Side-chain changes in a nanobody against nucleoside 2-deoxyribosyltransferase

Target, nucleoside 2-deoxyribosyltransferase: MTRLRIYTASKLHHAELWRQLRQDWPEFDWVSRWPTEHCGNIPDSDTFARWFWMQDIEDVSRCDVCVVFAVGDDHLRGALIEVGAAIALHKTVIVLGQHEDYGTWQWHSSVRRVRDLDELRTTLNLLAKHGVRGFAA

Starting nanobody (the binder), numbered sequentially along its chain: EVQLVESGGGVVQPGGSLRLSCVASRITKKFQVMAWYRQTPGNQRDWLATIYPKGSTSYADSVKGRFTVSRDNAKNTVYLQMNSLRPEDTALYYCRDELRGYWGQGTLVTVSS

This is the structural model for those sequences.
């Protein structure tokens, strides 16, 4: 009955991918608010920046799965903090793309890689059917 | 192994235009998230633009308004239209399959007066 809850982490300019997927894949509960609420824009004050980071970490805490979109030359800064929070909160992490500056965090038992969007959707549906605990084993 | 093949590079005067193309070297799955990069000697590759499966796009600030990425899904082809070219746009231009990690070998663009 309850849809799998997904937090998406990436560079801000990929917000359009996440907006598209939440329209095309309505079977999931896309709990990350950042792609729609600030449309990938940087907040224009310290007060709004602080509020957005509190919101983003709250959204991570509410998710079942954190999907990080990692591409070659991306210098992931904020997104890696969100991935670290997801790991610490015992969430499943899925890496979408090829992250050439990999870091050893990708070998954590909670982290899985998928090759493309077709595999991502299939994997998320399997997690929704069998539960995130089944894949973590 | 799939290899991406860029074409359309050449020599052009400042203010000129070029259109680059990117195809797979053989029959492959449909492109999903595709991007253009460029590289000057001695530097890392710079991201220029990304195109998503339904045709929406993102651009680096350095090229926004001058470059347009597009796709033809029936031909499994991605394009980069470059207008108002400047000498600093001189580079080797690469297409990349962002999710699968495939690169092309690049096509050279030279902008000189």
């Amino acid at each position: 009955m309850t849809r799998l809850r997904i937090y998406t982490a990436s560079k801000l300019h990929h917000a359009e991918l996440w907006r598209q997927l939440r329209q095309d894949w309505p079977e999931f509960d896309w709990v990350s608010r950042w792609p729609t609420e600030h449309c990938g824009n940087i907040p224009d004050s310290d007060t709004f920046a602080r509020w957005f980071w509190m919101q983003d970490i709250e959204d991570v805490s509410r998710c079942d799965v954190c999907v990080v979109f990692a591409v070659g030359d991306d210098h992931l800064r904020g997104a890696l903090i969100e991935v670290g929070a997801a790991i610490a909160l015992h969430k499943t992490v899925i890496v979408l793309g090829q992250h050439e500056d990999y870091g050893t965090w990708q070998w954590h038992s909670s982290v899985r890689r998928v090759r493309d969007l077709d595999e991502l959707r299939t994997t998320l549906n399997l997690l929704a059917k069998h539960g995130v605990r089944g894949f973590a084993a | 192994e799939v290899q991406l093949v860029e074409s359309g590079g050449g020599v052009v005067q400042p203010g000129g235009s070029l259109r680059l193309s990117c195809v797979a070297s053989r029959i492959t799955k449909k492109f999903q998230v595709m991007a253009w990069y460029r590289q000057t000697p001695g530097n890392q590759r710079d991201w220029l633009a990304t195109i998503y499966p339904k045709g929406s796009t993102s651009y680096a600030d350095s090229v926004k308004g001058r470059f347009t990425v597009s796709r033809d899904n029936a031909k499994n082809t991605v394009y980069l239209q470059m207008n108002s070219l400047r000498p600093e746009d001189t580079a080797l231009y690469y297409c990349r399959d962002e999710l699968r990690g495939y690169w092309g070998q690049g096509t050279l663009v030279t902008v000189s007066s």

All structures and binding effects described here were computed, and none was measured.

The first candidate had histidine in place of Lys29 and arginine in place of Tyr52. Lys29, in CDR1, grazed the target's Asp116, while Tyr52, in CDR2, hydrogen-bonded to its His14 and lay against His14, Glu16 and Leu17. The candidate was predicted to bind far worse and had no reliable pose. Losing the aromatic ring may have mattered, but the changes were not separated.

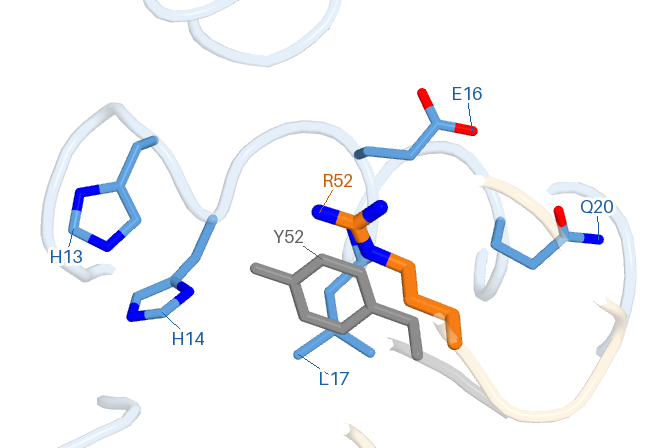
Arginine in place of Tyr52 near the target's His14, Glu16 and Leu17, with the old side chain gray, the new one orange and target residues blue. Dashes in these pictures mark polar contacts in a single prediction; some don't hold up in repeat predictions, and the text doesn't count them.

Glutamate was tried in place of Leu99, a CDR3 residue resting on the target's Phe69, Leu96, Asp116 and Leu117. Predicted binding was worse. Glu99 hydrogen-bonded to the Leu117 backbone but left Phe69 and Leu96, suggesting that a charge suited this largely hydrophobic patch poorly.

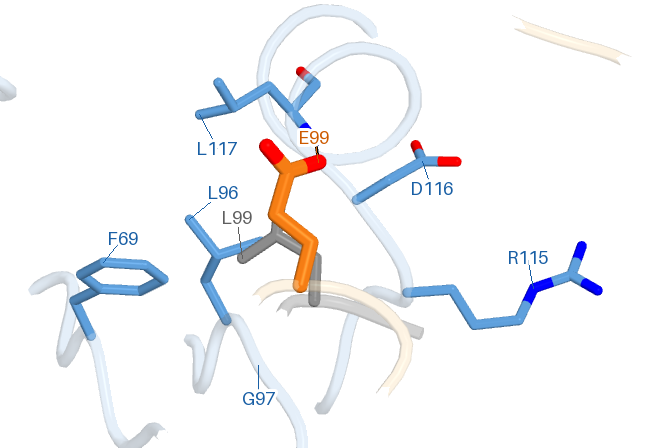
Glutamate in place of Leu99, with the target's Phe69, Leu96, Asp116 and Leu117.

Tyrosine in place of Arg100 removed a CDR3 salt bridge to the target's Asp116. This candidate was predicted to bind better and became the best design so far. Tyr100 both hydrogen-bonded to Asp116 and packed against it, and the binder's Trp103 gained a hydrogen bond to the target's Glu100. These gains apparently outweighed the lost charge pair.

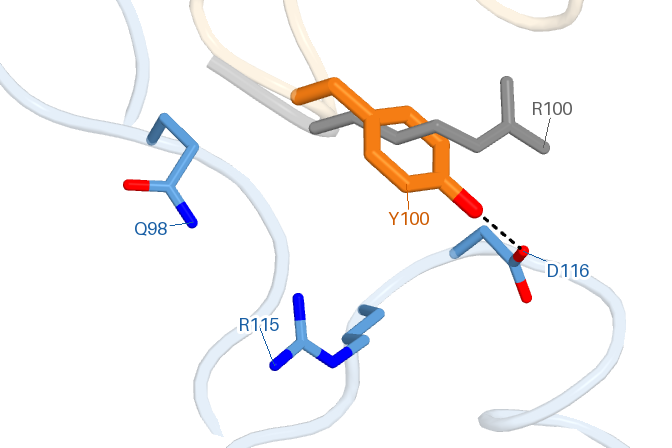
Tyrosine in place of Arg100, with the target's Arg115 and Asp116.

Leucine was put in place of Gly55, which only brushed the target's Gln20. The candidate was predicted to bind worse. Leu55 found no lasting contact, and hydrogen bonds to the target's Gln98 and Glu100 disappeared. The CDR2 turn may have needed glycine's backbone freedom.

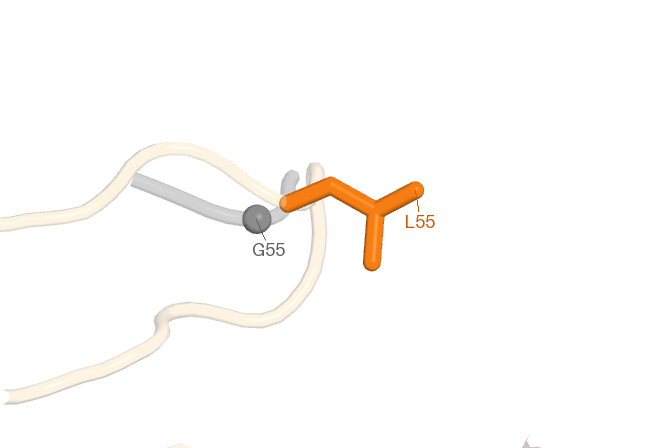
Leucine in place of Gly55, with no target residue close enough to be drawn.

The next candidate had isoleucine in place of Ser56, which hydrogen-bonded to and lay against the target's Glu16. It was predicted to bind worse. Ile56 touched Glu16 and Gln20 without a hydrogen bond, probably a poor trade beside such polar residues.

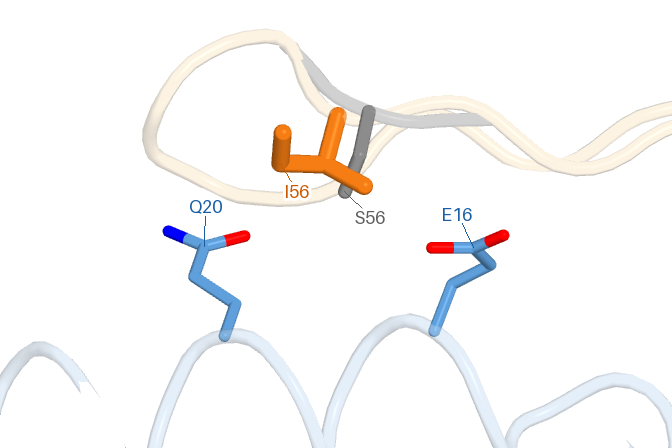
Isoleucine in place of Ser56, with the target's Glu16 and Gln20.

One candidate combined glutamate in place of Gln32, phenylalanine in place of Ser56 and leucine in place of Glu98. On the target, Gln32 hydrogen-bonded to Asp118 and the Leu117 backbone, Ser56 bonded to Glu16, and Glu98 met Val71 and the Gln98 backbone. Predicted binding was far worse, with no dependable pose. Repulsion between Glu32 and Asp118 was one possible cause among several.

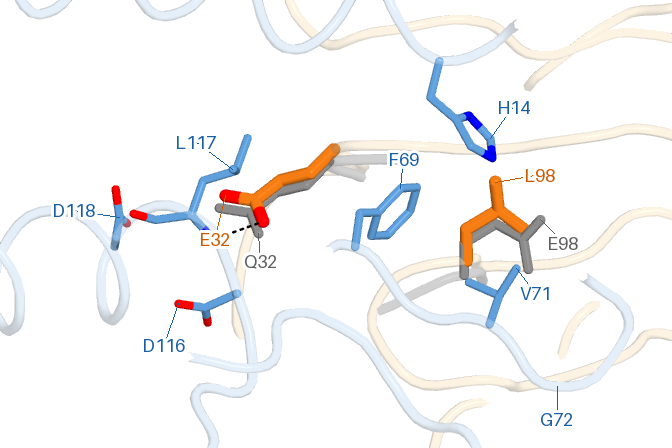
Glutamate in place of Gln32 and leucine in place of Glu98, with the target's Val71, Leu117 and Asp118.

Arginine in place of Ser58 altered a CDR2 residue that hydrogen-bonded to the backbone of the target's His13. The candidate was predicted to bind far worse. Arg58 contacted His13 and formed salt bridges to the target's Asp73 and Asp74, but the pose shifted. The binder's Lys29 and Gln32 lost their holds on Asp116 and Leu117, respectively, which perhaps cost more than the bridges returned.

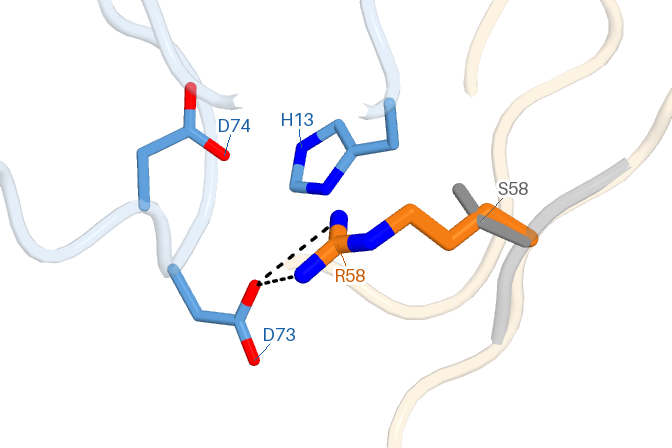
Arginine in place of Ser58 near the target's His13, Asp73 and Asp74, with the old binder laid onto the new pose.

Serine was tested in place of Thr50, which scarcely reached the target's His14. Predicted binding was about the same, and the change was not kept. Ser50 remained a marginal contact, and polar interactions gained elsewhere seemed to offset those lost.

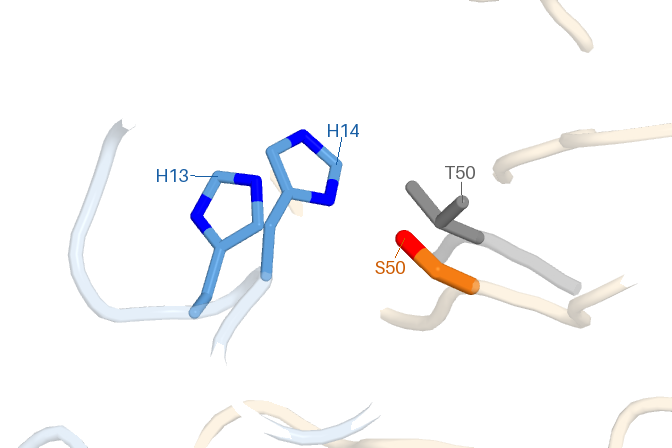
Serine in place of Thr50, with the target's His13 and His14.

Threonine was put in place of Leu99, then seated on the target's Phe69, Leu96 and Asp116. This candidate was predicted to bind far worse, and no convincing pose emerged. Threonine was probably too short and polar to fill the patch.

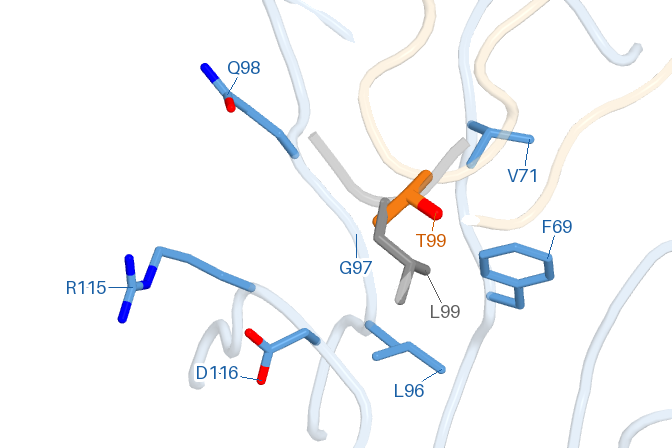
Threonine in place of Leu99, with the target's Phe69, Leu96 and Asp116.

Another candidate carried glutamate in place of Lys54, aspartate in place of Glu98 and valine in place of Leu99. Lys54 formed a salt bridge to the target's Asp24, Glu98 touched its Val71 and Gln98, and Leu99 covered the Phe69 patch. Predicted binding was far worse, without a reliable pose. Either the charge reversal facing Asp24 or the shortened CDR3 side chains could have been responsible.

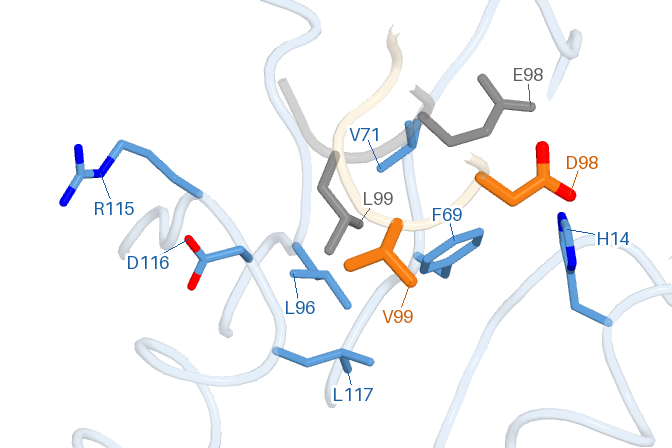
Valine in place of Leu99 and aspartate in place of Glu98, with the target's Phe69, Val71 and Leu96.

Leucine in place of Phe31, valine in place of Ser56 and arginine in place of Tyr100 were tried together. Phe31 had no stable contact, while Ser56 and Tyr100 hydrogen-bonded to the target's Glu16 and Asp116, respectively. The candidate was predicted to bind worse. Leu31 stayed clear of the target, Val56 lacked serine's hydrogen bond, and Arg100 restored the salt bridge. The result agreed with the earlier single changes at positions 56 and 100.

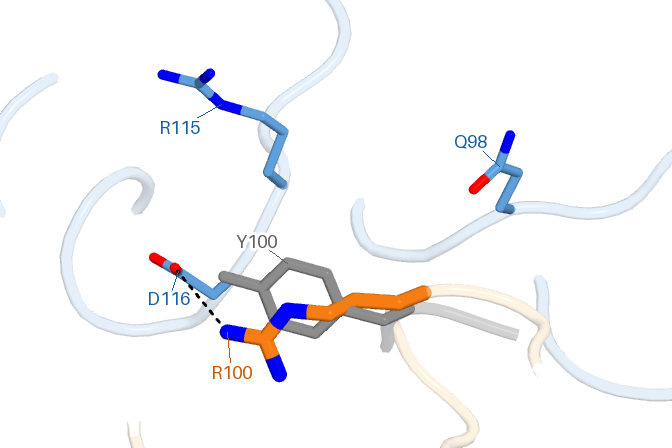
Arginine in place of Tyr100, with the target's Arg115 and Asp116.

The next candidate had tyrosine in place of Pro53, arginine in place of Ser58 and arginine in place of Tyr100. The old residues contacted the target's Leu117, His13 and Asp116, respectively. It was predicted to bind far better and became the best design so far, with all three changes retained. Tyr53 spread across the target's Leu17, Gln20, Leu21 and Leu117, hydrogen-bonding to Asp24 and the Leu21 backbone. Arg58 formed salt bridges to Asp73 and Asp74, and Arg100 to Asp116. Since both arginines had previously been less favorable, Tyr53 may have anchored a pose that accommodated them, although it was never tested alone.

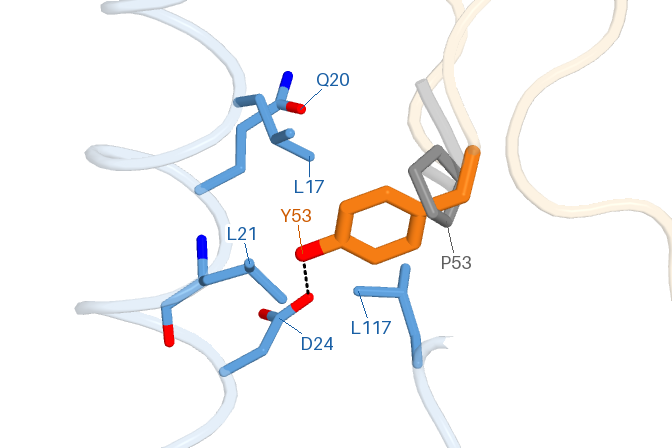
Tyrosine in place of Pro53, with the target's Leu17, Gln20, Leu21, Asp24 and Leu117.

Aspartate was put in place of Arg58, which lay against the target's His13 and paired with its Asp73 and Asp74. Predicted binding was far worse. Asp58 hydrogen-bonded to His13, but the salt bridges vanished, as did the packing of framework Trp47 on the target's Gly72 and Asp73. This acidic loop probably disfavored another negative charge.

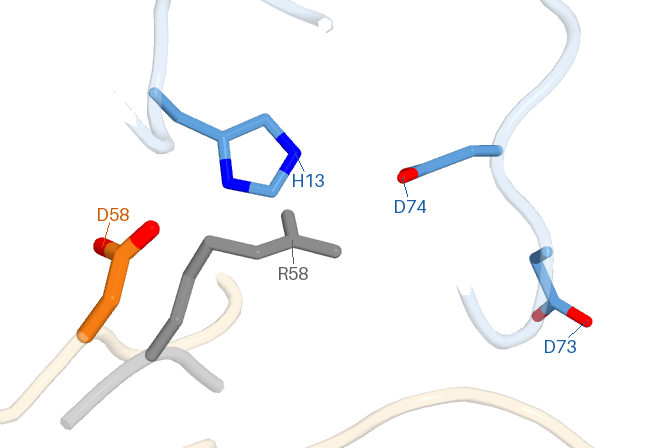
Aspartate in place of Arg58, with the target's His13, Asp73 and Asp74.

Glutamine in place of Tyr52, leucine in place of Glu98 and glutamine in place of Gly101 formed the next candidate. On the target, Tyr52 engaged His14 and Leu17, Glu98 met Val71 and hydrogen-bonded to the Gly72 backbone, and Gly101 grazed Gln98. The candidate was predicted to bind far worse and had no trustworthy pose. Every replacement of Tyr52 or Glu98 had ended this way, though always alongside other changes.

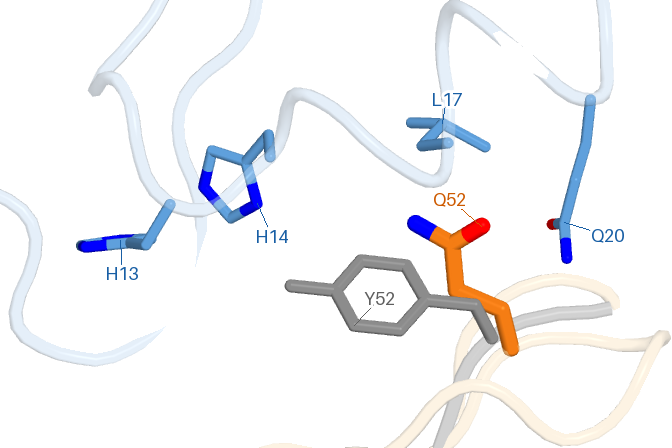
Glutamine in place of Tyr52 near the target's His14 and Leu17, with the variant laid onto the earlier design's pose.

Phenylalanine was tested in place of Leu99, still resting on the target's Phe69, Leu96 and Asp116. It was predicted to bind far worse. Phe99 kept those contacts and reached Leu117, so its own contacts did not explain the drop. The binder's Trp47 lost Gly72 and its Arg58 lost Asp73, hinting that the larger ring disturbed the fit elsewhere.

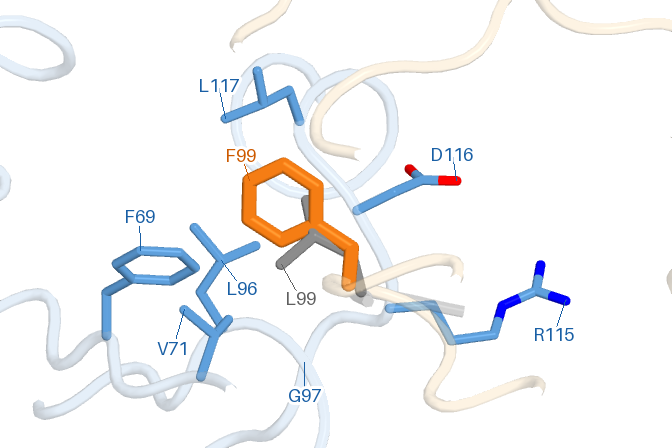
Phenylalanine in place of Leu99, with the target's Phe69, Leu96, Asp116 and Leu117.

Isoleucine in place of Tyr53 was paired with arginine in place of Lys54. Tyr53 spanned the target's Leu17, Gln20, Leu21, Asp24 and Leu117, while Lys54 touched Gln20 and formed a salt bridge to Asp24. Predicted binding was worse. Arg54 preserved lysine's contacts, whereas Ile53 reached only Leu117, making the lost tyrosine the likelier cause.

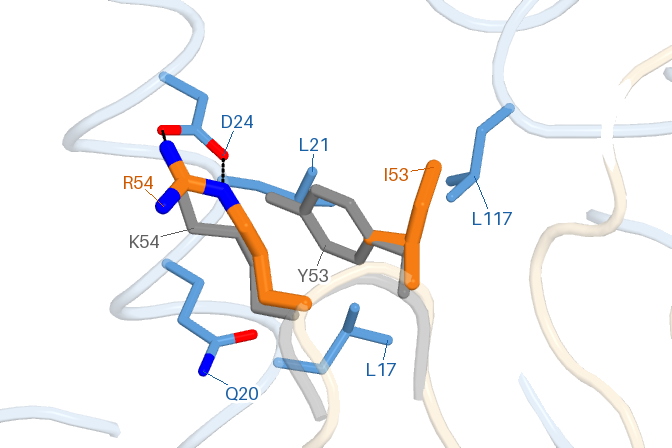
Isoleucine in place of Tyr53 and arginine in place of Lys54, with the target's Leu17, Gln20, Leu21, Asp24 and Leu117.

A further candidate had isoleucine in place of Val33 and asparagine in place of Ser56. Val33 had no persistent contact, and Ser56 by then only skimmed the target's Glu16 and Gln20. It was predicted to bind better, and both changes were kept. Ile33 reached the target's Phe69, while Asn56 lay against Glu16 and hydrogen-bonded to Gln20. Either the added hydrophobic contact or the longer polar side chain could have helped.

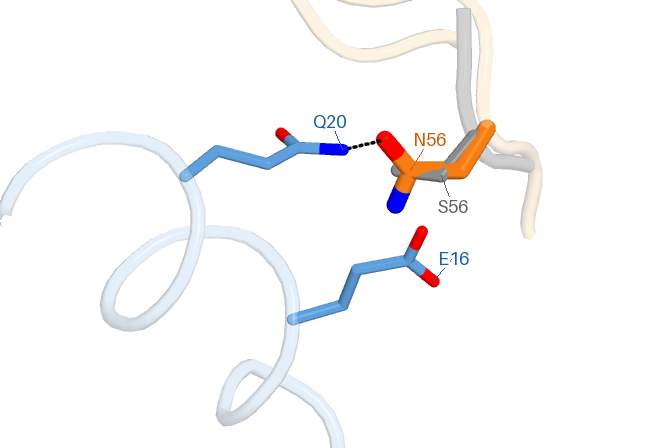
Asparagine in place of Ser56, with the target's Glu16 and Gln20.

That candidate was the best overall, differing from the start by Ile33, Tyr53, Asn56 and Arg58. It had a confidently modelled interface and was predicted to bind far better than the starting nanobody.

Final sequence: EVQLVESGGGVVQPGGSLRLSCVASRITKKFQIMAWYRQTPGNQRDWLATIYYKGNTRYADSVKGRFTVSRDNAKNTVYLQMNSLRPEDTALYYCRDELRGYWGQGTLVTVSS

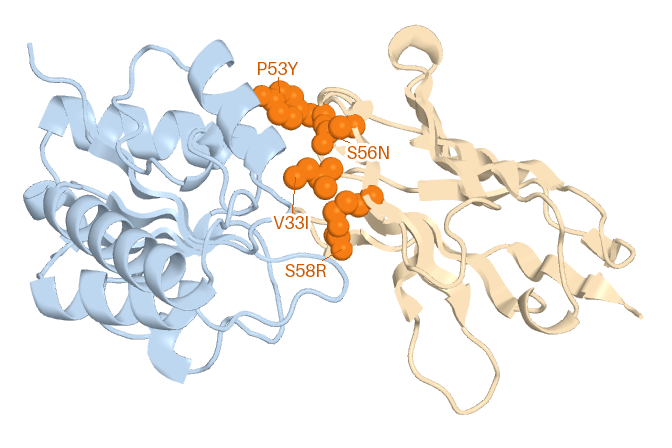
The final complex, with the target pale blue, the binder pale orange and side chains that differ from the start as orange spheres.

Overall, the predictions favored well-fitted hydrophobic contacts bordered by complementary polar groups. Leucine at binder position 99 suited the target's Phe69 and Leu96 better than charged, smaller or larger replacements, with Ile33 also reaching Phe69. Tyrosine at 53 covered the target's Leu17, Leu21 and Leu117 while bonding to Asp24. The binder's Gln32, Tyr52 and Glu98 supplied hydrogen bonds and packing, although their individual importance was not isolated.

The best design met the target's aspartates with positive side chains: Lys54 at Asp24, Arg58 at Asp73, and Lys29 and Arg100 at Asp116. Charge pairing alone was not enough, since Arg58 was favorable only in designs carrying Tyr53, and tyrosine outperformed arginine at 100 in a direct comparison. The predictions favored glycine at 55 and a polar residue at 56, and weighed against hydrophobic side chains at either position and acidic ones facing the target's aspartates.